Engineer: The target is DinB-like domain-containing protein: MTDTAPRTPADAVTAMVDHVLTLAATWPNWDGKLAHVDDRVYTPHKAIRRVADHLIDHLAELEARLAGEEPRPDHWHASTVTTEADLAPFTPQDFDEARSRLTRLARIWANRLDALSDDQLDDSPGEGWSFRELAHHLEGSTYYADAVGDLS

The starting minibinder is: SEEAAERLKALGAELKEMRSEMRRLKREGRYDEYEEAFRRFSAKAVEYIRILLAAGDLSPRARERLEYALEEHSSFVKIYAKIRARYASSSSSQ

Predicted starting complex, target first:
Amino acid sequence: MTDTAPRTPADAVTAMVDHVLTLAATWPNWDGKLAHVDDRVYTPHKAIRRVADHLIDHLAELEARLAGEEPRPDHWHASTVTTEADLAPFTPQDFDEARSRLTRLARIWANRLDALSDDQLDDSPGEGWSFRELAHHLEGSTYYADAVGDLS
Amino acid sequence: SEEAAERLKALGAELKEMRSEMRRLKREGRYDEYEEAFRRFSAKAVEYIRILLAAGDLSPRARERLEYALEEHSSFVKIYAKIRARYASSSSSQ
């Protein structure tokens, strides 16, 4: 039996991005067929966009709350709409751009989360998520990459 | 209106049957047929949602959710022709 420590919030976000990028490295092999999961449609470009949108939108939420401001409603958060741009081939250039963007976003998240005390991480805003819960929500963003899957 | 309510009931029954067919096609790995069925479902869903939105008795949250669903289904119907054109253009020339 192996004892393992629970993953920190920062490690959860980092692990999510690492998982997404491991899959995305195979997506230049994508044959153009849509991934149909849970009555939703995904492509390599859509999966990257959905992951990035979650990181960006929730970072804005985190920063607003830390500044003592009420987060503004998210009208374009985690858009489910598939666009024509999402249908484009996923090139090695697209992977390079996705890796750069997601790695830098993950680093920002990790630095912010590591700077918070346990009290700050667990402070719950009534009906909203604590920052610890928010990090675990972000961990669930692997769903979008898993929908496309390993295309080795 | 009474006519709208009857139309909603008919559309709802059709959408339920279409969803069952889609799930069956997906389980059987019949992806081209699934995509066409999803297009038909989306086109029917657009009509259903438009009637609901026009009825006007919705909470702000319910209206917002329906507007997102409307946009999702409408956009899929529009992009479907491009999806099919891509498959056709990727066919090998003899």
């Amino acid at each position: 039996m192996t004892d393992t420590a629970p993953r920190t919030p920062a490690d959860a976000v980092t692990a999510m991005v690492d998982h997404v990028l491991t899959l995305a490295a195979t997506w230049p092999n994508w044959d153009g067929k849509l991934a149909h999961v849970d009555d939703r449609v995904y492509t390599p470009h859509k999966a990257i966009r959905r992951v990035a949108d979650h990181l960006i939108d929730h970072l804005a939420e985190l920063e607003a709350r830390l500044a003592g401001e009420e987060p503004r409603p998210d009208h374009w958060h985690a858009s489910t709409v598939t666009t024509e741009a999402d249908l484009a081939p996923f090139t090695p250039q697209d992977f390079d751009e996705a890796r750069s963007r997601l790695t830098r976003l993950a680093r920002i998240w990790a630095n912010r989360l590591d700077a918070l005390s346990d009290d700050q991480l667990d402070d719950s805003p009534g009906e909203g998520w604590s920052f610890r819960e928010l990090a675990h929500h972000l961990e669930g963003s692997t769903y979008y990459a898993d929908a496309v899957g390993d295309l080795s | 209106s009474e006519e709208a309510a009857e139309r909603l009931k008919a559309l709802g029954a059709e959408l339920k049957e279409m969803r069952s067919e889609m799930r069956r096609l997906k389980r059987e790995g019949r992806y081209d047929e699934y995509e066409e069925a999803f297009r038909r479902f989306s086109a029917k869903a657009v009509e259903y949602i438009r009637i609901l939105l026009a009825a006007g008795d919705l909470s702000p949250r319910a209206r917002e959710r329906l507007e997102y669903a409307l946009e999702e289904h409408s956009s899929f119907v529009k992009i479907y022709a491009k999806i099919r054109a891509r498959y056709a253009s990727s066919s090998s020339s003899q």

Analyst: Every structure and outcome here is a model's prediction, untested by experiment.

Engineer: The first trial changes binder lysine 26 to alanine and arginine 86 to lysine. Is that predicted to improve on the start?

Analyst: No, it is a large step backward. Lys26 hydrogen-bonds to the backbone of target His36, and Arg86 to the backbone of target Gly32 and Leu87. Alanine cannot supply the first bond and lysine may not reproduce the others, but the variant has no reliable pose to confirm this. The start remains the incumbent.

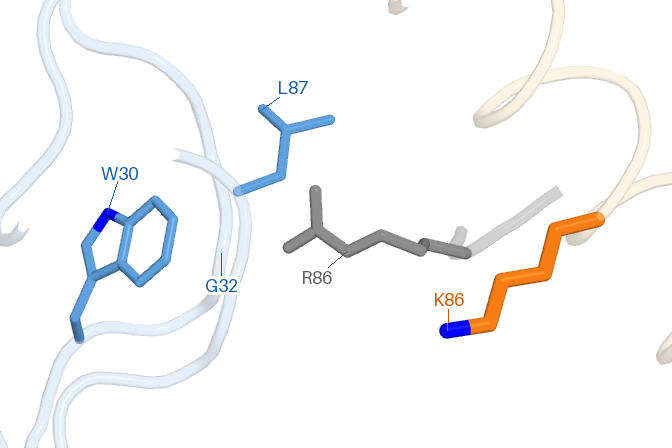
Arginine 86 to lysine is overlaid on the earlier pose, with the old side chain gray, the new one orange, and target Trp30, Gly32 and Leu87 blue. Only one of the repeated predictions is pictured each time, with dashes for its possible hydrogen bonds; a bond that most other predictions lack is treated as absent in the text.

Engineer: Where does the binder stand with phenylalanine 38 to tyrosine and glutamate 71 to serine?

Analyst: Behind the incumbent in predicted binding. Phe38 rests against target Asp39 and Val41, and Glu71 against target Val81. The added hydroxyl may fit poorly, or serine may be too short, but the variant's placement is uncertain.

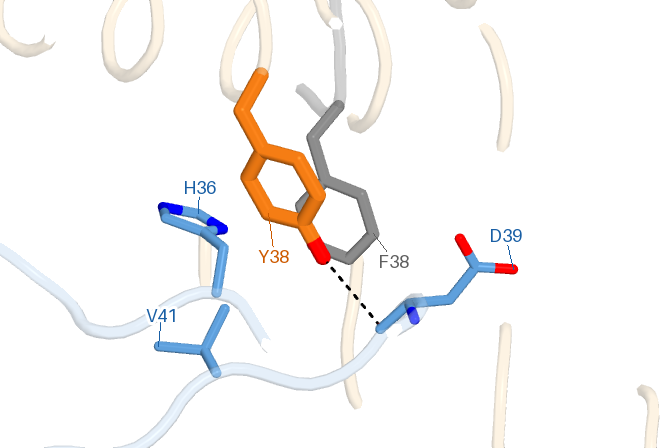
Phenylalanine 38 to tyrosine is shown with target His36, Asp39 and Val41.

Engineer: Might arginine 19 to glutamate with glutamate 72 to glutamine bind more poorly?

Analyst: Yes, far poorer binding is expected. Arg19 forms a salt bridge with target Asp39, and Glu72 another with target Arg40. No dependable pose emerges, plausibly because one substitution puts like charges together while the other removes a pairing charge.

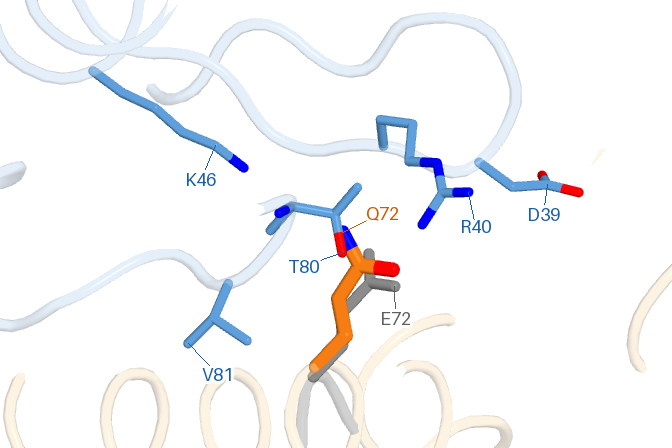
Glutamate 72 to glutamine is overlaid on the earlier pose, near target Arg40, Lys46 and Thr80.

Engineer: Before I consider ordering glutamate 64 to lysine, does it hurt binding?

Analyst: No, it is predicted to help. Glu64 has no consistent partner, whereas Lys64 forms a salt bridge with target Asp74, so the gain probably comes from complementing that acid. Binder Ser75 also trades its hydrogen bond to the backbone of target Thr82 for contact with Val81. This variant becomes the incumbent.

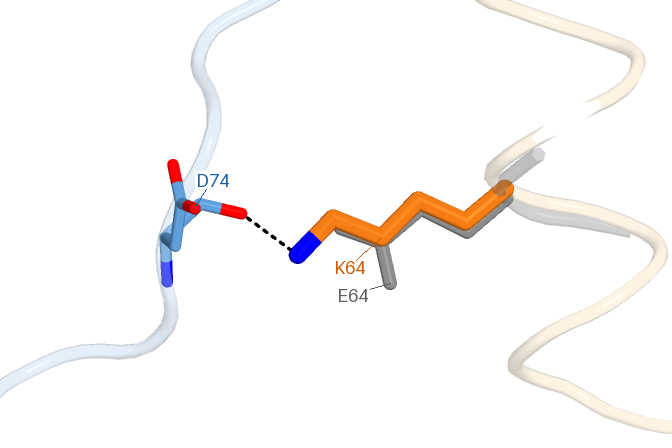
Glutamate 64 to lysine is shown beside target Asp74, with the old binder laid onto the new pose.

Engineer: Does phenylalanine 38 to valine with glutamate 72 to valine leave binding unchanged?

Analyst: No, predicted binding falls sharply. In the incumbent, Phe38 lies against target Asp39 and Glu72 pairs with target Arg40. Valine offers neither the ring's reach nor the acid's charge, and it suits helices less well. Any of these could matter, as the variant cannot be placed with confidence.

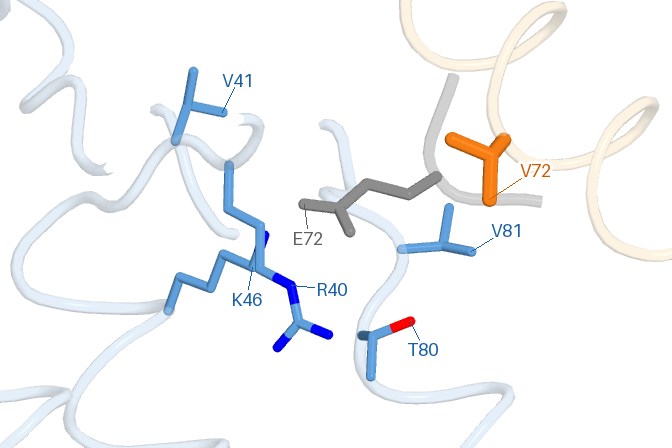
Glutamate 72 to valine is shown with target Arg40, Val41 and Lys46.

Engineer: Which way does glutamate 35 to aspartate shift affinity?

Analyst: Downward, by prediction. Glu35 hydrogen-bonds to target His36 and lies against both it and Leu34. Asp35 keeps the bond but loses the packing, which suggests that the extra methylene matters. Elsewhere, binder Phe76 gains contact with target Leu34, and binder Ser75 switches back from target Val81 to Thr82, without rescuing the variant.

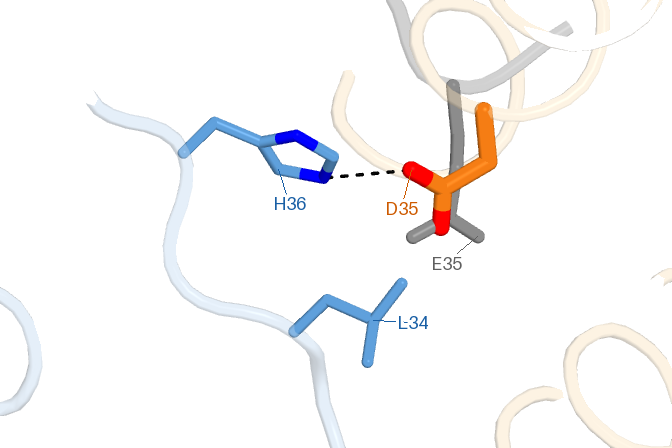
Glutamate 35 to aspartate is shown with target Leu34 and His36.

Engineer: Is phenylalanine 76 to tyrosine with serine 90 to leucine predicted to be an improvement?

Analyst: Yes, and both substitutions carry forward. Tyr76 keeps the old ring's contact with target Val41. Ser90 has no lasting contact, but Leu90 settles against target Gly32, where the lack of a side chain may leave backbone for leucine to cover. Binder Glu72 also gains contact with target Thr80. This trial cannot divide the credit between the two substitutions.

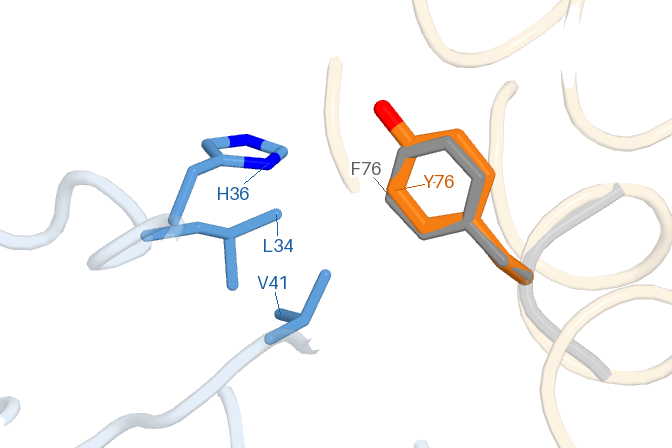
Phenylalanine 76 to tyrosine is shown with target Leu34, His36 and Val41.

Engineer: Where does arginine 86 to glutamine with leucine 90 to isoleucine stand?

Analyst: About level in predicted binding, so the incumbent stays. By now Arg86 only grazes target Leu87, Ala88 and Pro89, while Gln86 hydrogen-bonds to the backbone of target Gly32 and Leu87. Ile90 covers that glycine as leucine does. The contacts do not explain why the new bonds bring no clear gain.

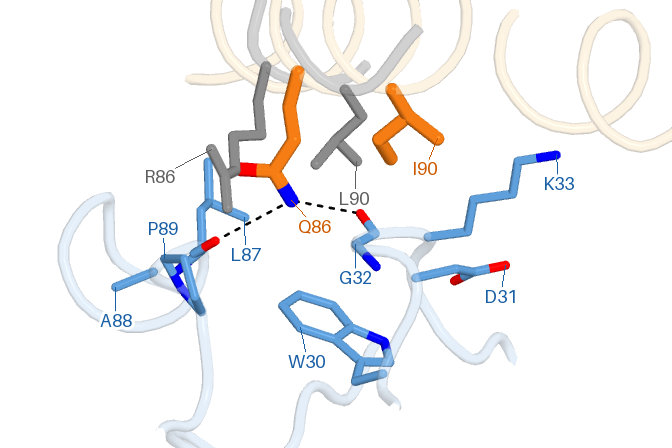
Arginine 86 to glutamine and leucine 90 to isoleucine are shown with target Gly32, Leu87, Ala88 and Pro89.

Engineer: Might glutamate 71 to histidine with glutamine 94 to asparagine weaken binding?

Analyst: Yes, weaker binding is expected. Both Glu71 and His71 lean on target His77, and neither residue at binder position 94 holds a contact. Binder Ser75 even regains its bond to target Thr82, so the contacts leave this loss unexplained.

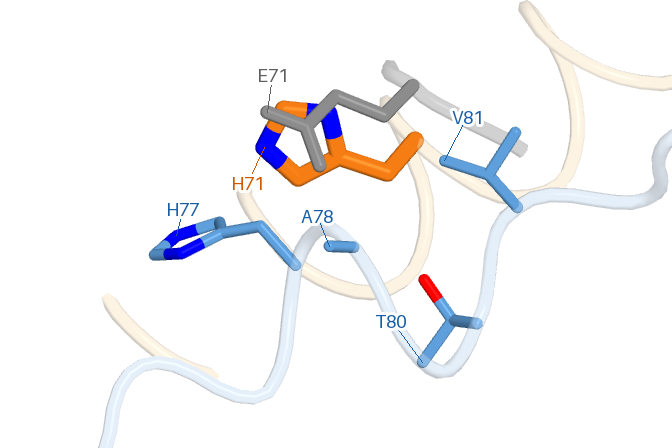
Glutamate 71 to histidine is shown with target His77, Ala78, Thr80 and Val81.

Engineer: Does phenylalanine 38 to leucine with tyrosine 68 to leucine hurt binding?

Analyst: Yes, predicted binding suffers badly. Phe38 spans target His36, Asp39 and Val41, while Tyr68 hydrogen-bonds to target Asp74 and rests on His77. Leucine has neither a flat ring nor a hydroxyl, which may be why no convincing pose appears.

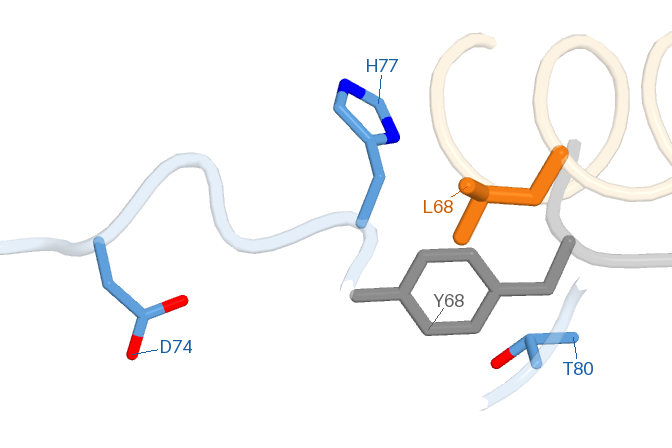
Tyrosine 68 to leucine is shown with target Asp74, His77 and Thr80.

Engineer: Is binding unchanged by aspartate 32 to arginine with phenylalanine 38 to lysine?

Analyst: No, modelled binding drops a long way. Asp32 merely brushes target Lys33, and Arg32 finds no regular partner. Lys38 hydrogen-bonds to the backbone of target Asp39 but gives up the ring's packing. Binder Glu35 and Glu72 also lose packing against target His36 and Thr80, respectively. These losses seem to outweigh new contacts from binder Ser75 to target Thr82 and binder Leu90 to target Asp31.

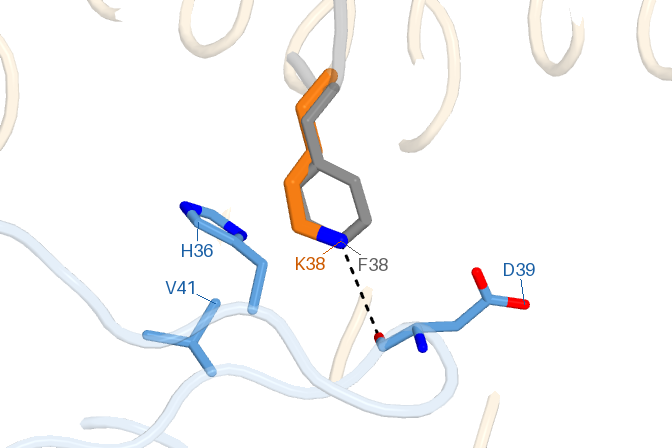
Phenylalanine 38 to lysine is shown with target His36, Asp39 and Val41.

Engineer: Predict how affinity shifts with glutamate 35 to methionine and glutamate 71 to phenylalanine.

Analyst: It is expected to drop steeply. Glu35 touches and hydrogen-bonds to target His36, and Glu71 sits against target His77. Methionine is a poor substitute for that bond, and phenylalanine may crowd its neighbors, though the variant's pose is too uncertain to tell.

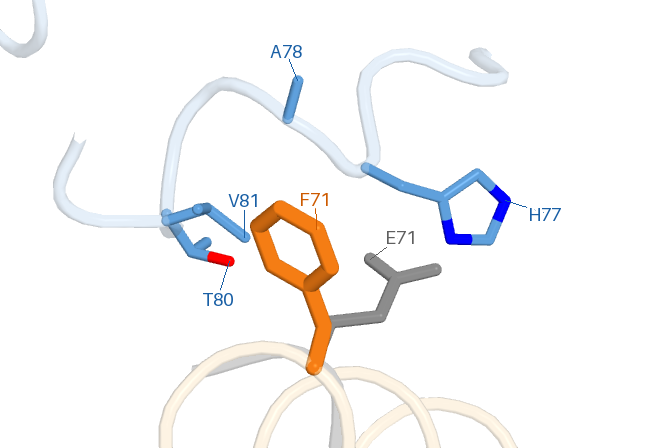
Glutamate 71 to phenylalanine is overlaid on the earlier pose, near target His77, Ala78, Thr80 and Val81.

Engineer: Is isoleucine 79 to leucine with tyrosine 87 to alanine predicted to beat the incumbent?

Analyst: Yes, it is an improvement and becomes the incumbent. Ile79 meets target Thr82, whereas Leu79, branching farther from the backbone, also reaches Thr83 and Glu84. Tyr87 lies on target Lys33 and hydrogen-bonds to the backbone of Leu34, while Ala87 only skims that loop.

Binder Tyr31 now bonds to that backbone instead. Binder Glu72 moves its salt bridge from target Arg40 to Lys46 and bonds to the backbone of Thr82, while binder Ser75 leaves target Val81. The binder may be settling into a better fit, through either substitution or both.

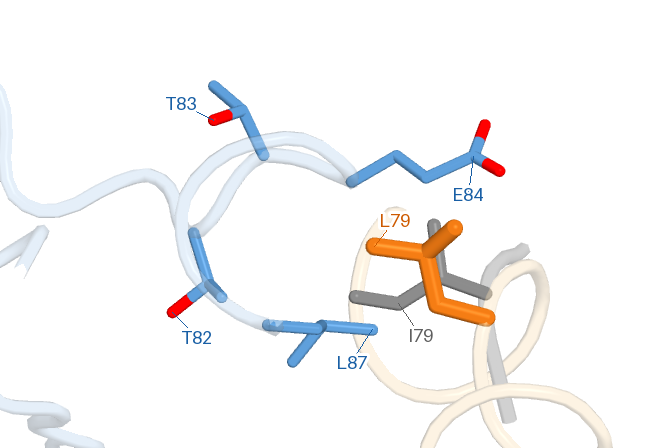
Isoleucine 79 to leucine is shown with target Thr82, Thr83, Glu84 and Leu87.

Engineer: Where does glutamate 35 to glutamine with lysine 64 to serine place the binder?

Analyst: Behind the incumbent in computed binding. Gln35 loses glutamate's hydrogen bond and packing with target His36, keeping only faint contact there and at Leu34. Lys64 no longer holds a persistent contact in this incumbent, and Ser64 makes none. That points toward position 35, although the trial does not isolate it.

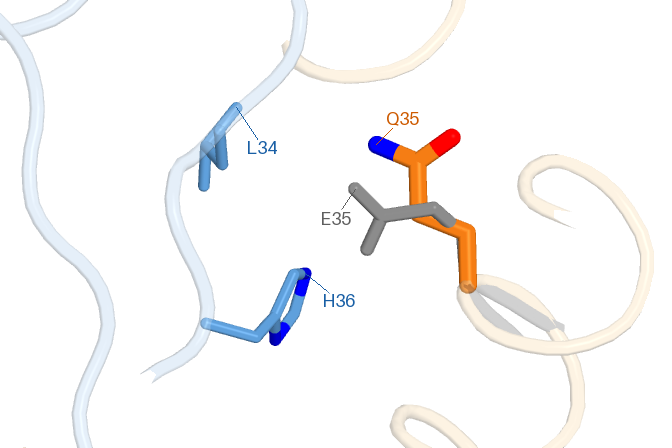
Glutamate 35 to glutamine is shown with target Leu34 and His36.

Engineer: Might lysine 26 to serine with phenylalanine 38 to leucine bind less well?

Analyst: Yes, much poorer binding is expected, and the incumbent stays. Serine is probably too short to replace the bond from Lys26 to the backbone of target His36. Leucine may not cover target His36, Asp39 and Val41 as Phe38 does. There is no trustworthy pose to check either idea against.

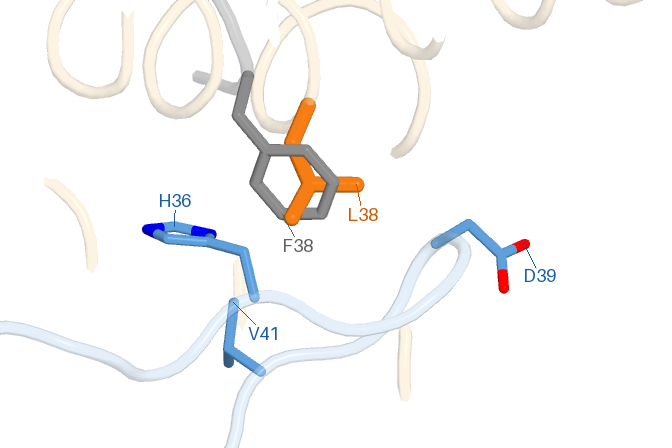
Phenylalanine 38 to leucine is shown with target His36, Asp39 and Val41.

Engineer: Which design is best overall?

Analyst: The one carrying glutamate 64 to lysine, phenylalanine 76 to tyrosine, isoleucine 79 to leucine, tyrosine 87 to alanine and serine 90 to leucine. It is predicted to bind far better than the start, with a confidently modelled interface.

Its sequence is: SEEAAERLKALGAELKEMRSEMRRLKREGRYDEYEEAFRRFSAKAVEYIRILLAAGDLSPRARKRLEYALEEHSSYVKLYAKIRARAASLSSSQ

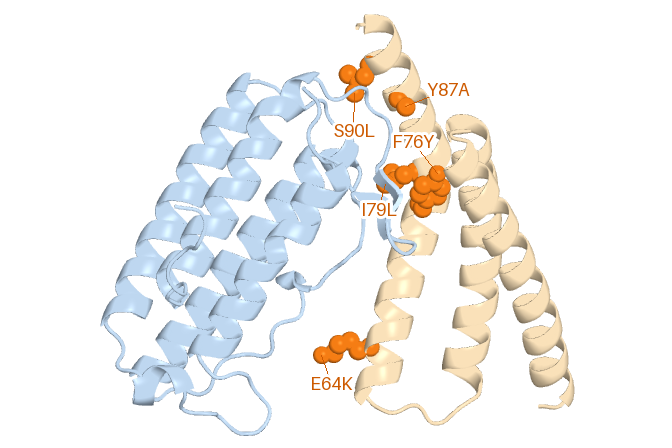
The final complex shows the target in pale blue and the binder in pale orange, with side chains that differ from the start as orange spheres.

Engineer: What does this target want from a binder?

Analyst: On the binder's first two helices, the predictions favor long basic side chains at 19 and 26, for target Asp39 and the backbone of His36. They favor Tyr31 at target Lys33 and Leu34, Tyr34 and Glu35 against target His36, and a phenylalanine ring at 38 across target His36, Asp39 and Val41.

On the third helix, they favor an acid at 72 for target Arg40 or Lys46, a hydroxyl at 75 for target Thr82, and Lys82 for target Glu84. Lys64 helps as a single substitution, though its bridge to target Asp74 does not persist. Hydrophobic packing comes from Tyr76 on target Leu34 and Val41, Leu79 along target Thr82 to Glu84, Ile83 on target Leu34 and Leu87, and Leu90 over the target's Gly32 loop.

The predictions argue against shortening Glu35. Less directly, since the evidence comes from paired substitutions, they also argue against neutralizing it, replacing Phe38 or Glu71, trimming Lys26, or disrupting the charge pairs at binder positions 19 and 72.